# Refining a nanobody against an archaeal Lrp/AsnC regulator

How does a binder grip a surface where acids, lysines and greasy side chains lie side by side? This site on an archaeal Lrp/AsnC family transcriptional regulator runs from a helix through a proline-containing loop into a strand. A nanobody must pair its charges, cover its hydrocarbon and find partners for its exposed backbone.

Target sequence: MNESITAYVLIKTEVGKTDFVLKDILDIPKVSKGTMVTGDYDIVVEIVSDSVDDILSTVAQEIRQIRDVTETKTLIGTKLPSYSPRGNL

Starting nanobody: QVQLVESGGGLVQAGASLRLSCAASGSLDNPIGKIMGWYRQAPGKQRELVAAISMRRGLTNYADSVKGRFTISRDRAKNMVYLQMNSLKPEDTAVYYCNFRYLIDGERKESWGQGTQVTVSS

The predicted pose of the binder on its target:
Amino acid sequence: MNESITAYVLIKTEVGKTDFVLKDILDIPKVSKGTMVTGDYDIVVEIVSDSVDDILSTVAQEIRQIRDVTETKTLIGTKLPSYSPRGNL
Amino acid sequence: QVQLVESGGGLVQAGASLRLSCAASGSLDNPIGKIMGWYRQAPGKQRELVAAISMRRGLTNYADSVKGRFTISRDRAKNMVYLQMNSLKPEDTAVYYCNFRYLIDGERKESWGQGTQVTVSS
Repeated sequence: MNESITAYVLIKTEVGKTDFVLKDILDIPKVSKGTMVTGDYDIVVEIVSDSVDDILSTVAQEIRQIRDVTETKTLIGTKLPSYSPRGNL
Repeated sequence: QVQLVESGGGLVQAGASLRLSCAASGSLDNPIGKIMGWYRQAPGKQRELVAAISMRRGLTNYADSVKGRFTISRDRAKNMVYLQMNSLKPEDTAVYYCNFRYLIDGERKESWGQGTQVTVSS
């Protein structure tokens, strides 16, 4: 069963470099969304793919290779937490 | 405001080739993240990505179903993108839409072409 997977990649950048990193992120066609955020991370990236391997390859080979990216944290979405009437009906 | 002009569709037999072209025109105030490409939609199906390329960096993304058969390329100076479609199969039959997405002032924008029919007979 080939369902699409959504992943969120949290990115830290070097101080003062977030705009430059965001430009490079937005030039990755596999990235569906990239947004500057506040807090411990500077950018949140959304990747939608049929394959966890493709997501991890995109992170390793396209995102982490961008100059001034200092940390990434990848959160793989699951299909399990859908609303469902699994209790006694 | 961006306008997209597509060309190159048609009716061909299985195994044949076609080349799609798309030109973007219009004035843009300092866009970033410029991605051009094609999506396709067969009757009764959702629109799906075929291929995309970043205009600044040339990075590509292909649907698995077209890898090794289709090649996307760009001409940055002319704001054009091309899709070389080889080894066409009946399942490639669809309306192919040129797509251009970008950001201006933090706001995501997207433009679509009118579509060009590609029909592959067996």

Every structure and outcome here is a computed prediction, and no binding measurement is involved. Residues are numbered sequentially along each chain, without an antibody numbering scheme.

The starting nanobody uses all three binding loops. In CDR1, I32 rests on target L26, and I35 on target D27 and P29. In CDR2, R56 forms salt bridges with target D24 and D27, S54 and R57 hydrogen-bond to the helix backbone, and L59 and N61 cover the target loop. In CDR3, L103 meets target L26, while R101 and R108 bond to the backbone of the loop and strand. Each variant is compared with the working design, the best so far.

1. With I32→F in CDR1 and R101→E in CDR3, the variant ranks far lower. No reliable binding pose emerges. R101 bonds to the backbone of target P29 and V31, and glutamate cannot donate hydrogen bonds as arginine does. Phenylalanine may also crowd target L26, so either change could be responsible.

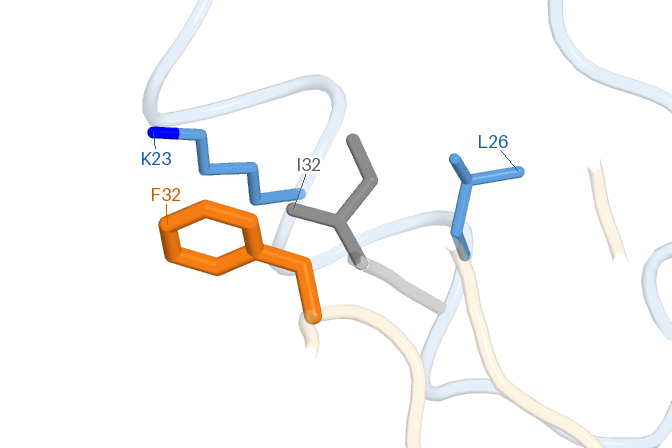
I32→F near target K23 and L26, with the old side chain in gray, the new one in orange and target residues in blue. Here and below, any dashes link polar atoms that lie close in one sampled model; the text follows the consensus of the predictions, so the two can differ.

2. G33→K and I35→V, both in CDR1, rank far lower, with no dependable pose. Binder G33 only grazes target L26 and D27, but there may be no room for a lysine. Valine, one carbon shorter than isoleucine, may cover target D27 and P29 less fully.

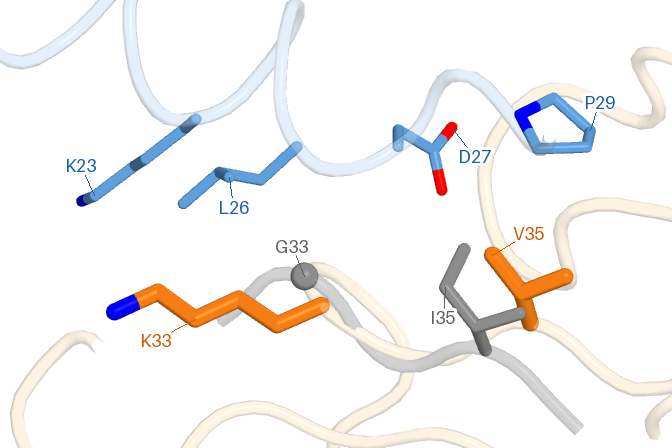
I35→V and G33→K with target K23, L26, D27 and P29.

3. Pairing I35→V with L59→I in CDR2 gives a variant that ranks far lower. The model cannot place it with confidence. Both original side chains lean on target P29, so reshaping them may loosen the fit around its ring. Valine at 35 is now common to two setbacks.

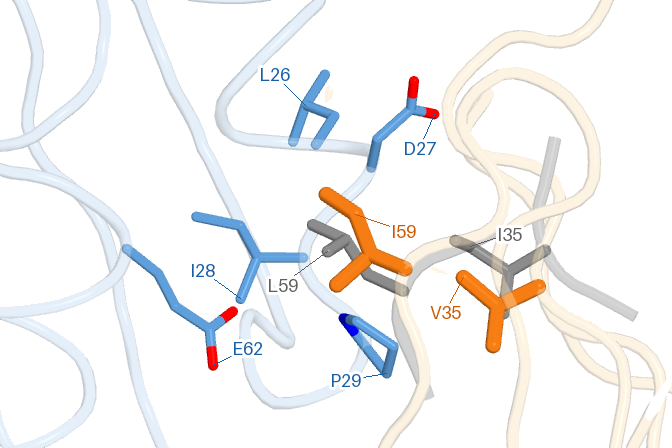
L59→I and I35→V with target L26, D27, I28, P29 and E62.

4. L59→I together with R108→Q in CDR3 ranks higher, and this becomes the working design. I59 keeps the contact with target P29 but leaves I28. Glutamine preserves the bond to the backbone of target S32 without a positive charge, which may suit a strand bearing a lysine. That I59 is tolerated here casts further suspicion on I35→V.

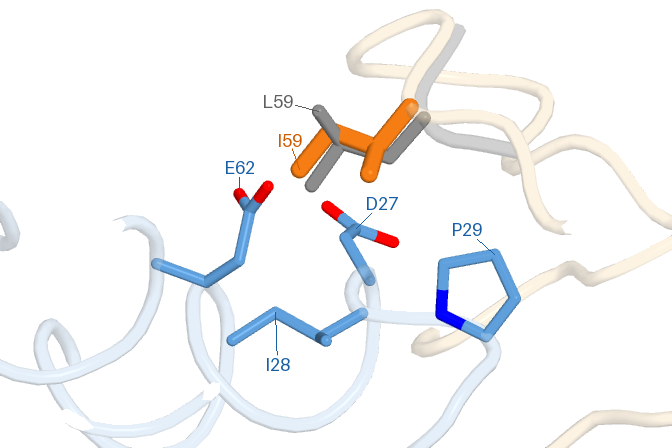
L59→I with target D27, I28, P29 and E62.

5. The variant carrying T60→Y in CDR2 and R101→W ranks far lower. Its placement is uncertain. T60 only brushes target P29, whereas R101 bonds to the loop backbone at two residues, an arrangement that a rigid indole with a single donor is unlikely to reproduce.

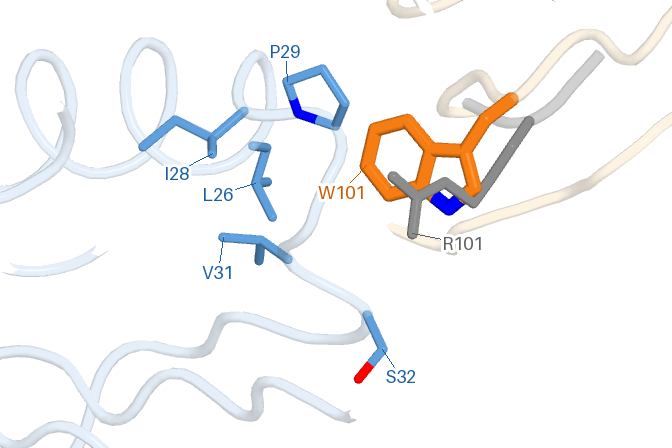
R101→W with target L26, I28, P29, V31 and S32.

6. Introducing G33→W in CDR1 and I53→W in CDR2 leaves the design ranked far lower, without a credible pose. Both original residues make only glancing contact, G33 with the target helix and I53 with target P29. Such large rings could obstruct the approach or distort the nanobody's own loops.

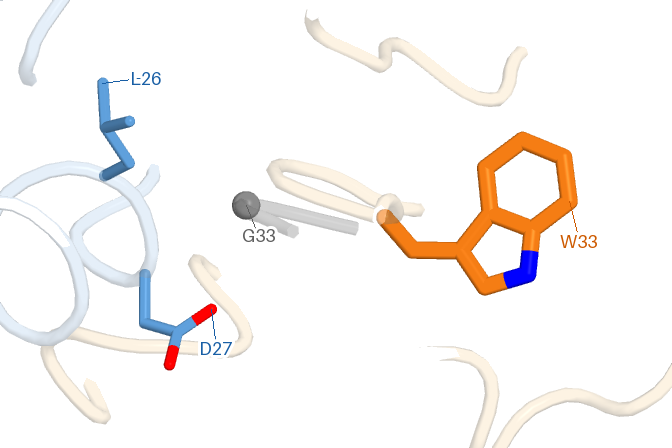
G33→W, laid onto the earlier design's pose, with target L26 and D27.

7. I32→M and I35→F, both in CDR1, rank far lower. The variant finds no settled position. Binder I32 lies against target K23 and L26, and I35 against D27 and P29. The replacements are still hydrophobic, which suggests that shape matters as well as greasiness.

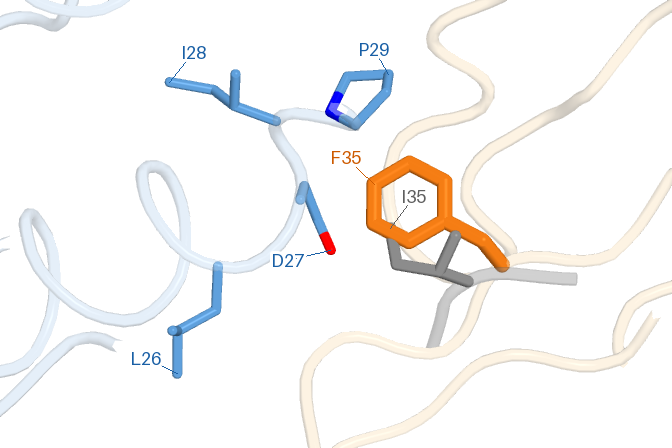
I35→F with target L26, D27, I28 and P29.

8. When R57→I in CDR2 accompanies Q108→W, the design ranks far lower and has no trustworthy pose. The original residues bond to target backbone at opposite ends of the site, R57 at D24 and Q108 at S32. Two polar side chains give way to hydrophobic ones, and their effects cannot be separated.

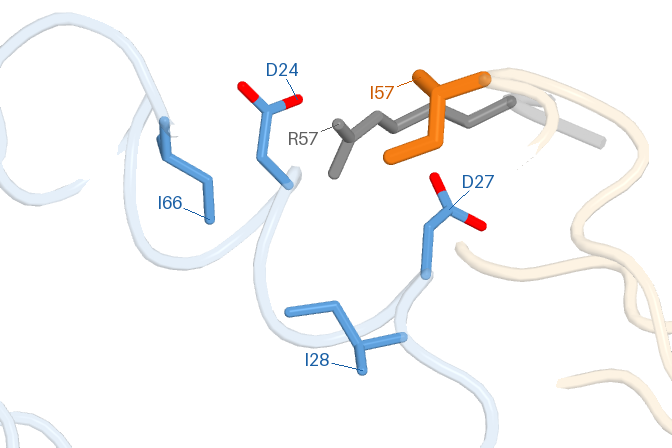
R57→I with target D24, D27, I28 and I66.

9. P31→M in CDR1 plus R57→L ranks higher, and both changes are carried forward. Binder position 31 makes no lasting target contact before or after. L57 gives up arginine's bond to the backbone of target D24 but still lies against D27, so that bond appears dispensable. The contacts do not explain the gain.

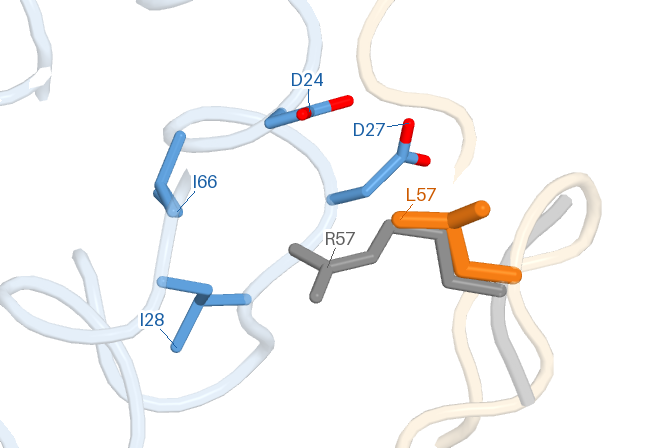
R57→L with target D24, D27, I28 and I66.

10. With A52→G and S54→Y in CDR2, the variant ranks far lower. No convincing complex forms in the model. S54 sits against target D27 and bonds to its backbone, a close fit that tyrosine probably cannot share. A52 only skims target P29, though glycine could make the binder loop floppier.

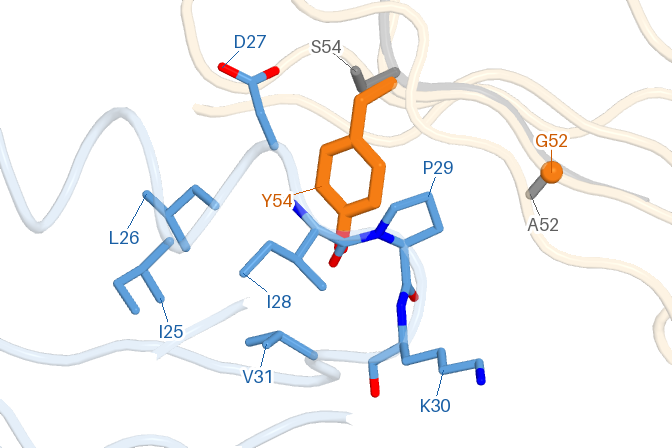
S54→Y and A52→G, laid onto the earlier design's pose, with target residues I25 through V31.

11. K34→I in CDR1 and L103→A in CDR3 together rank higher, giving a new working design. Binder position 34 still hardly meets target D27, and alanine largely withdraws from target L26. The gains appear elsewhere: R101 picks up a bond to the backbone of target P29, and Q108 now lies against target K33 and bonds to the backbone of target G34. Less bulk at 103 may let CDR3 settle closer, though neither change is tested alone.

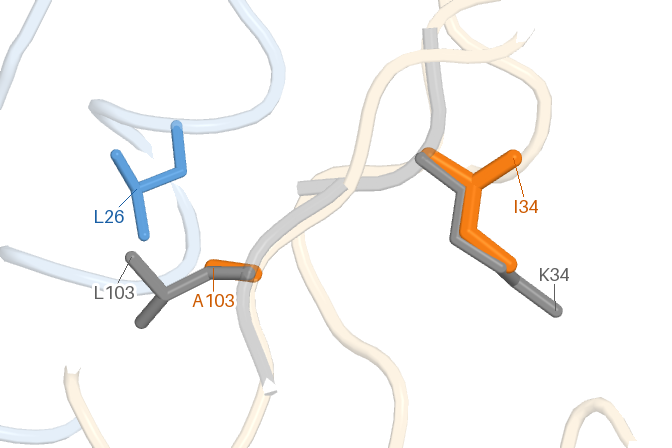
L103→A and K34→I with target L26.

12. Combining I32→P with L57→R yields a variant that ranks far lower. Arginine recovers its backbone bond to target D24, but proline loses hold of target L26, and Q108 loses its contacts with target K33 and G34. Since earlier working designs accommodate R57, proline is the likelier cause.

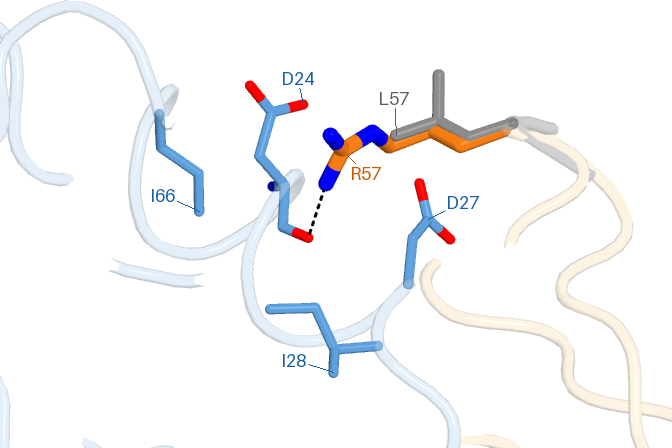
L57→R with target D24, D27, I28 and I66.

13. I59→L and Q108→W rank far lower. Leucine reaches target I28 again, while tryptophan spreads over target L26 and K33 and bonds to the backbone of target S32 instead of G34. Meanwhile binder N61 loses its contact with target P29, and R101 its bond there. The added bulk may pull the nanobody away from that loop.

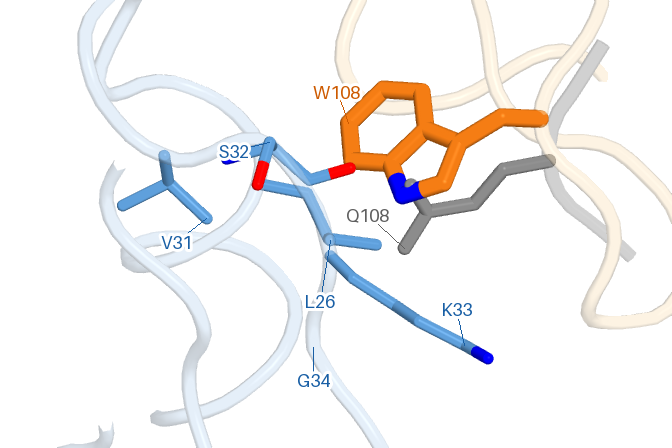
Q108→W with target L26, V31, S32, K33 and G34.

14. A variant with R56→Y in CDR2 and R101→L ranks far lower, and its pose is unresolved. Tyrosine cannot replace the salt bridges to target D24 and D27, and leucine's side chain cannot bond to the loop backbone. Losing either set of interactions could be enough.

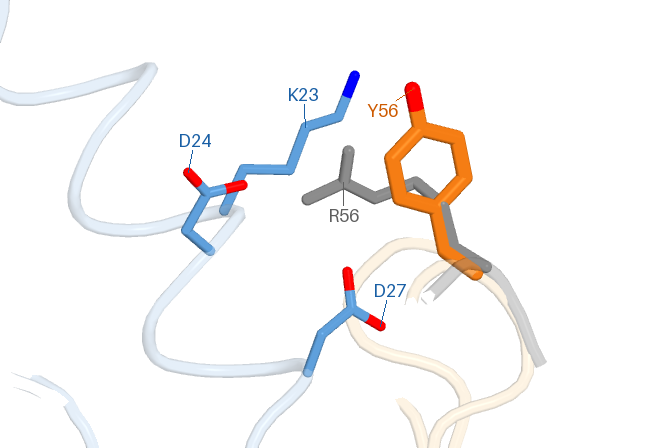
R56→Y, laid onto the earlier design's pose, with target K23, D24 and D27.

15. After L57→N and Q108→E, the design ranks far lower and lacks a reliable pose. Asparagine offers less hydrocarbon to lay against target D27. Glutamate might seem a good partner for target K33, but it lacks glutamine's amide donor, which may be what holds the backbone of target G34.

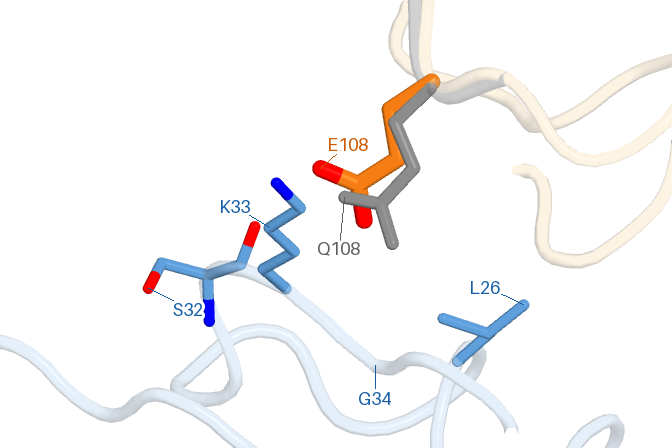
Q108→E, laid onto the earlier design's pose, with target L26, S32, K33 and G34.

16. I59→L with Q108→R, restoring both starting residues, ranks lower. Leucine shifts from target P29 to I28, and binder I35 loses contact with target D27. Arginine leaves target K33 and G34, resting on S32 and bonding to the backbone of L26 and V31. The drop is smaller than in variant 13, which differs only at 108, so tryptophan seems the poorer fit there.

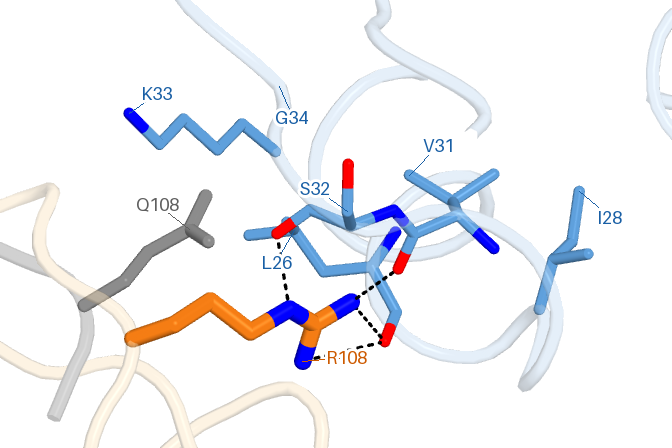
Q108→R with target L26, I28, V31, S32, K33 and G34.

The best design overall is variant 11, which carries P31→M, K34→I, R57→L, L59→I, L103→A and R108→Q. It ranks far higher than the starting nanobody, and its interface is predicted with confidence.

Final nanobody: QVQLVESGGGLVQAGASLRLSCAASGSLDNMIGIIMGWYRQAPGKQRELVAAISMRLGITNYADSVKGRFTISRDRAKNMVYLQMNSLKPEDTAVYYCNFRYAIDGEQKESWGQGTQVTVSS

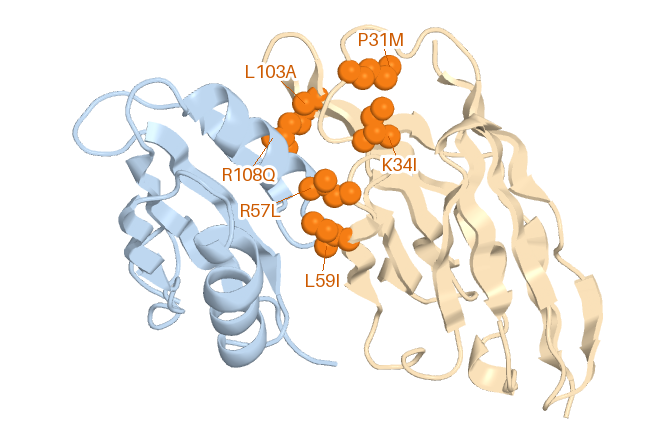
The whole final complex, with the target in pale blue, the binder in pale orange and side chains that differ from the start as orange spheres.

Because the changes come in pairs, preferences at single positions remain inferences. Along the target helix, the predictions favor arginine at binder position 56 to pair with D24 and D27, a small serine at 54 for the D27 backbone, and isoleucine at 32 against L26. Leucine serves well at 57. Around target P29, they favor isoleucines at 35 and 59, with N61 alongside and arginine at 101 bonding to the loop backbone. At the strand, they favor a neutral glutamine at 108, with a small residue at 103.

They disfavor replacing R56 or R101, resizing I35, putting proline at 32 or placing an acid at 108. Every variant that introduces an aromatic ring also ranks far lower. In these models, the target wants close-fitting aliphatic side chains, well-placed hydrogen-bond donors and a positive charge facing its acids.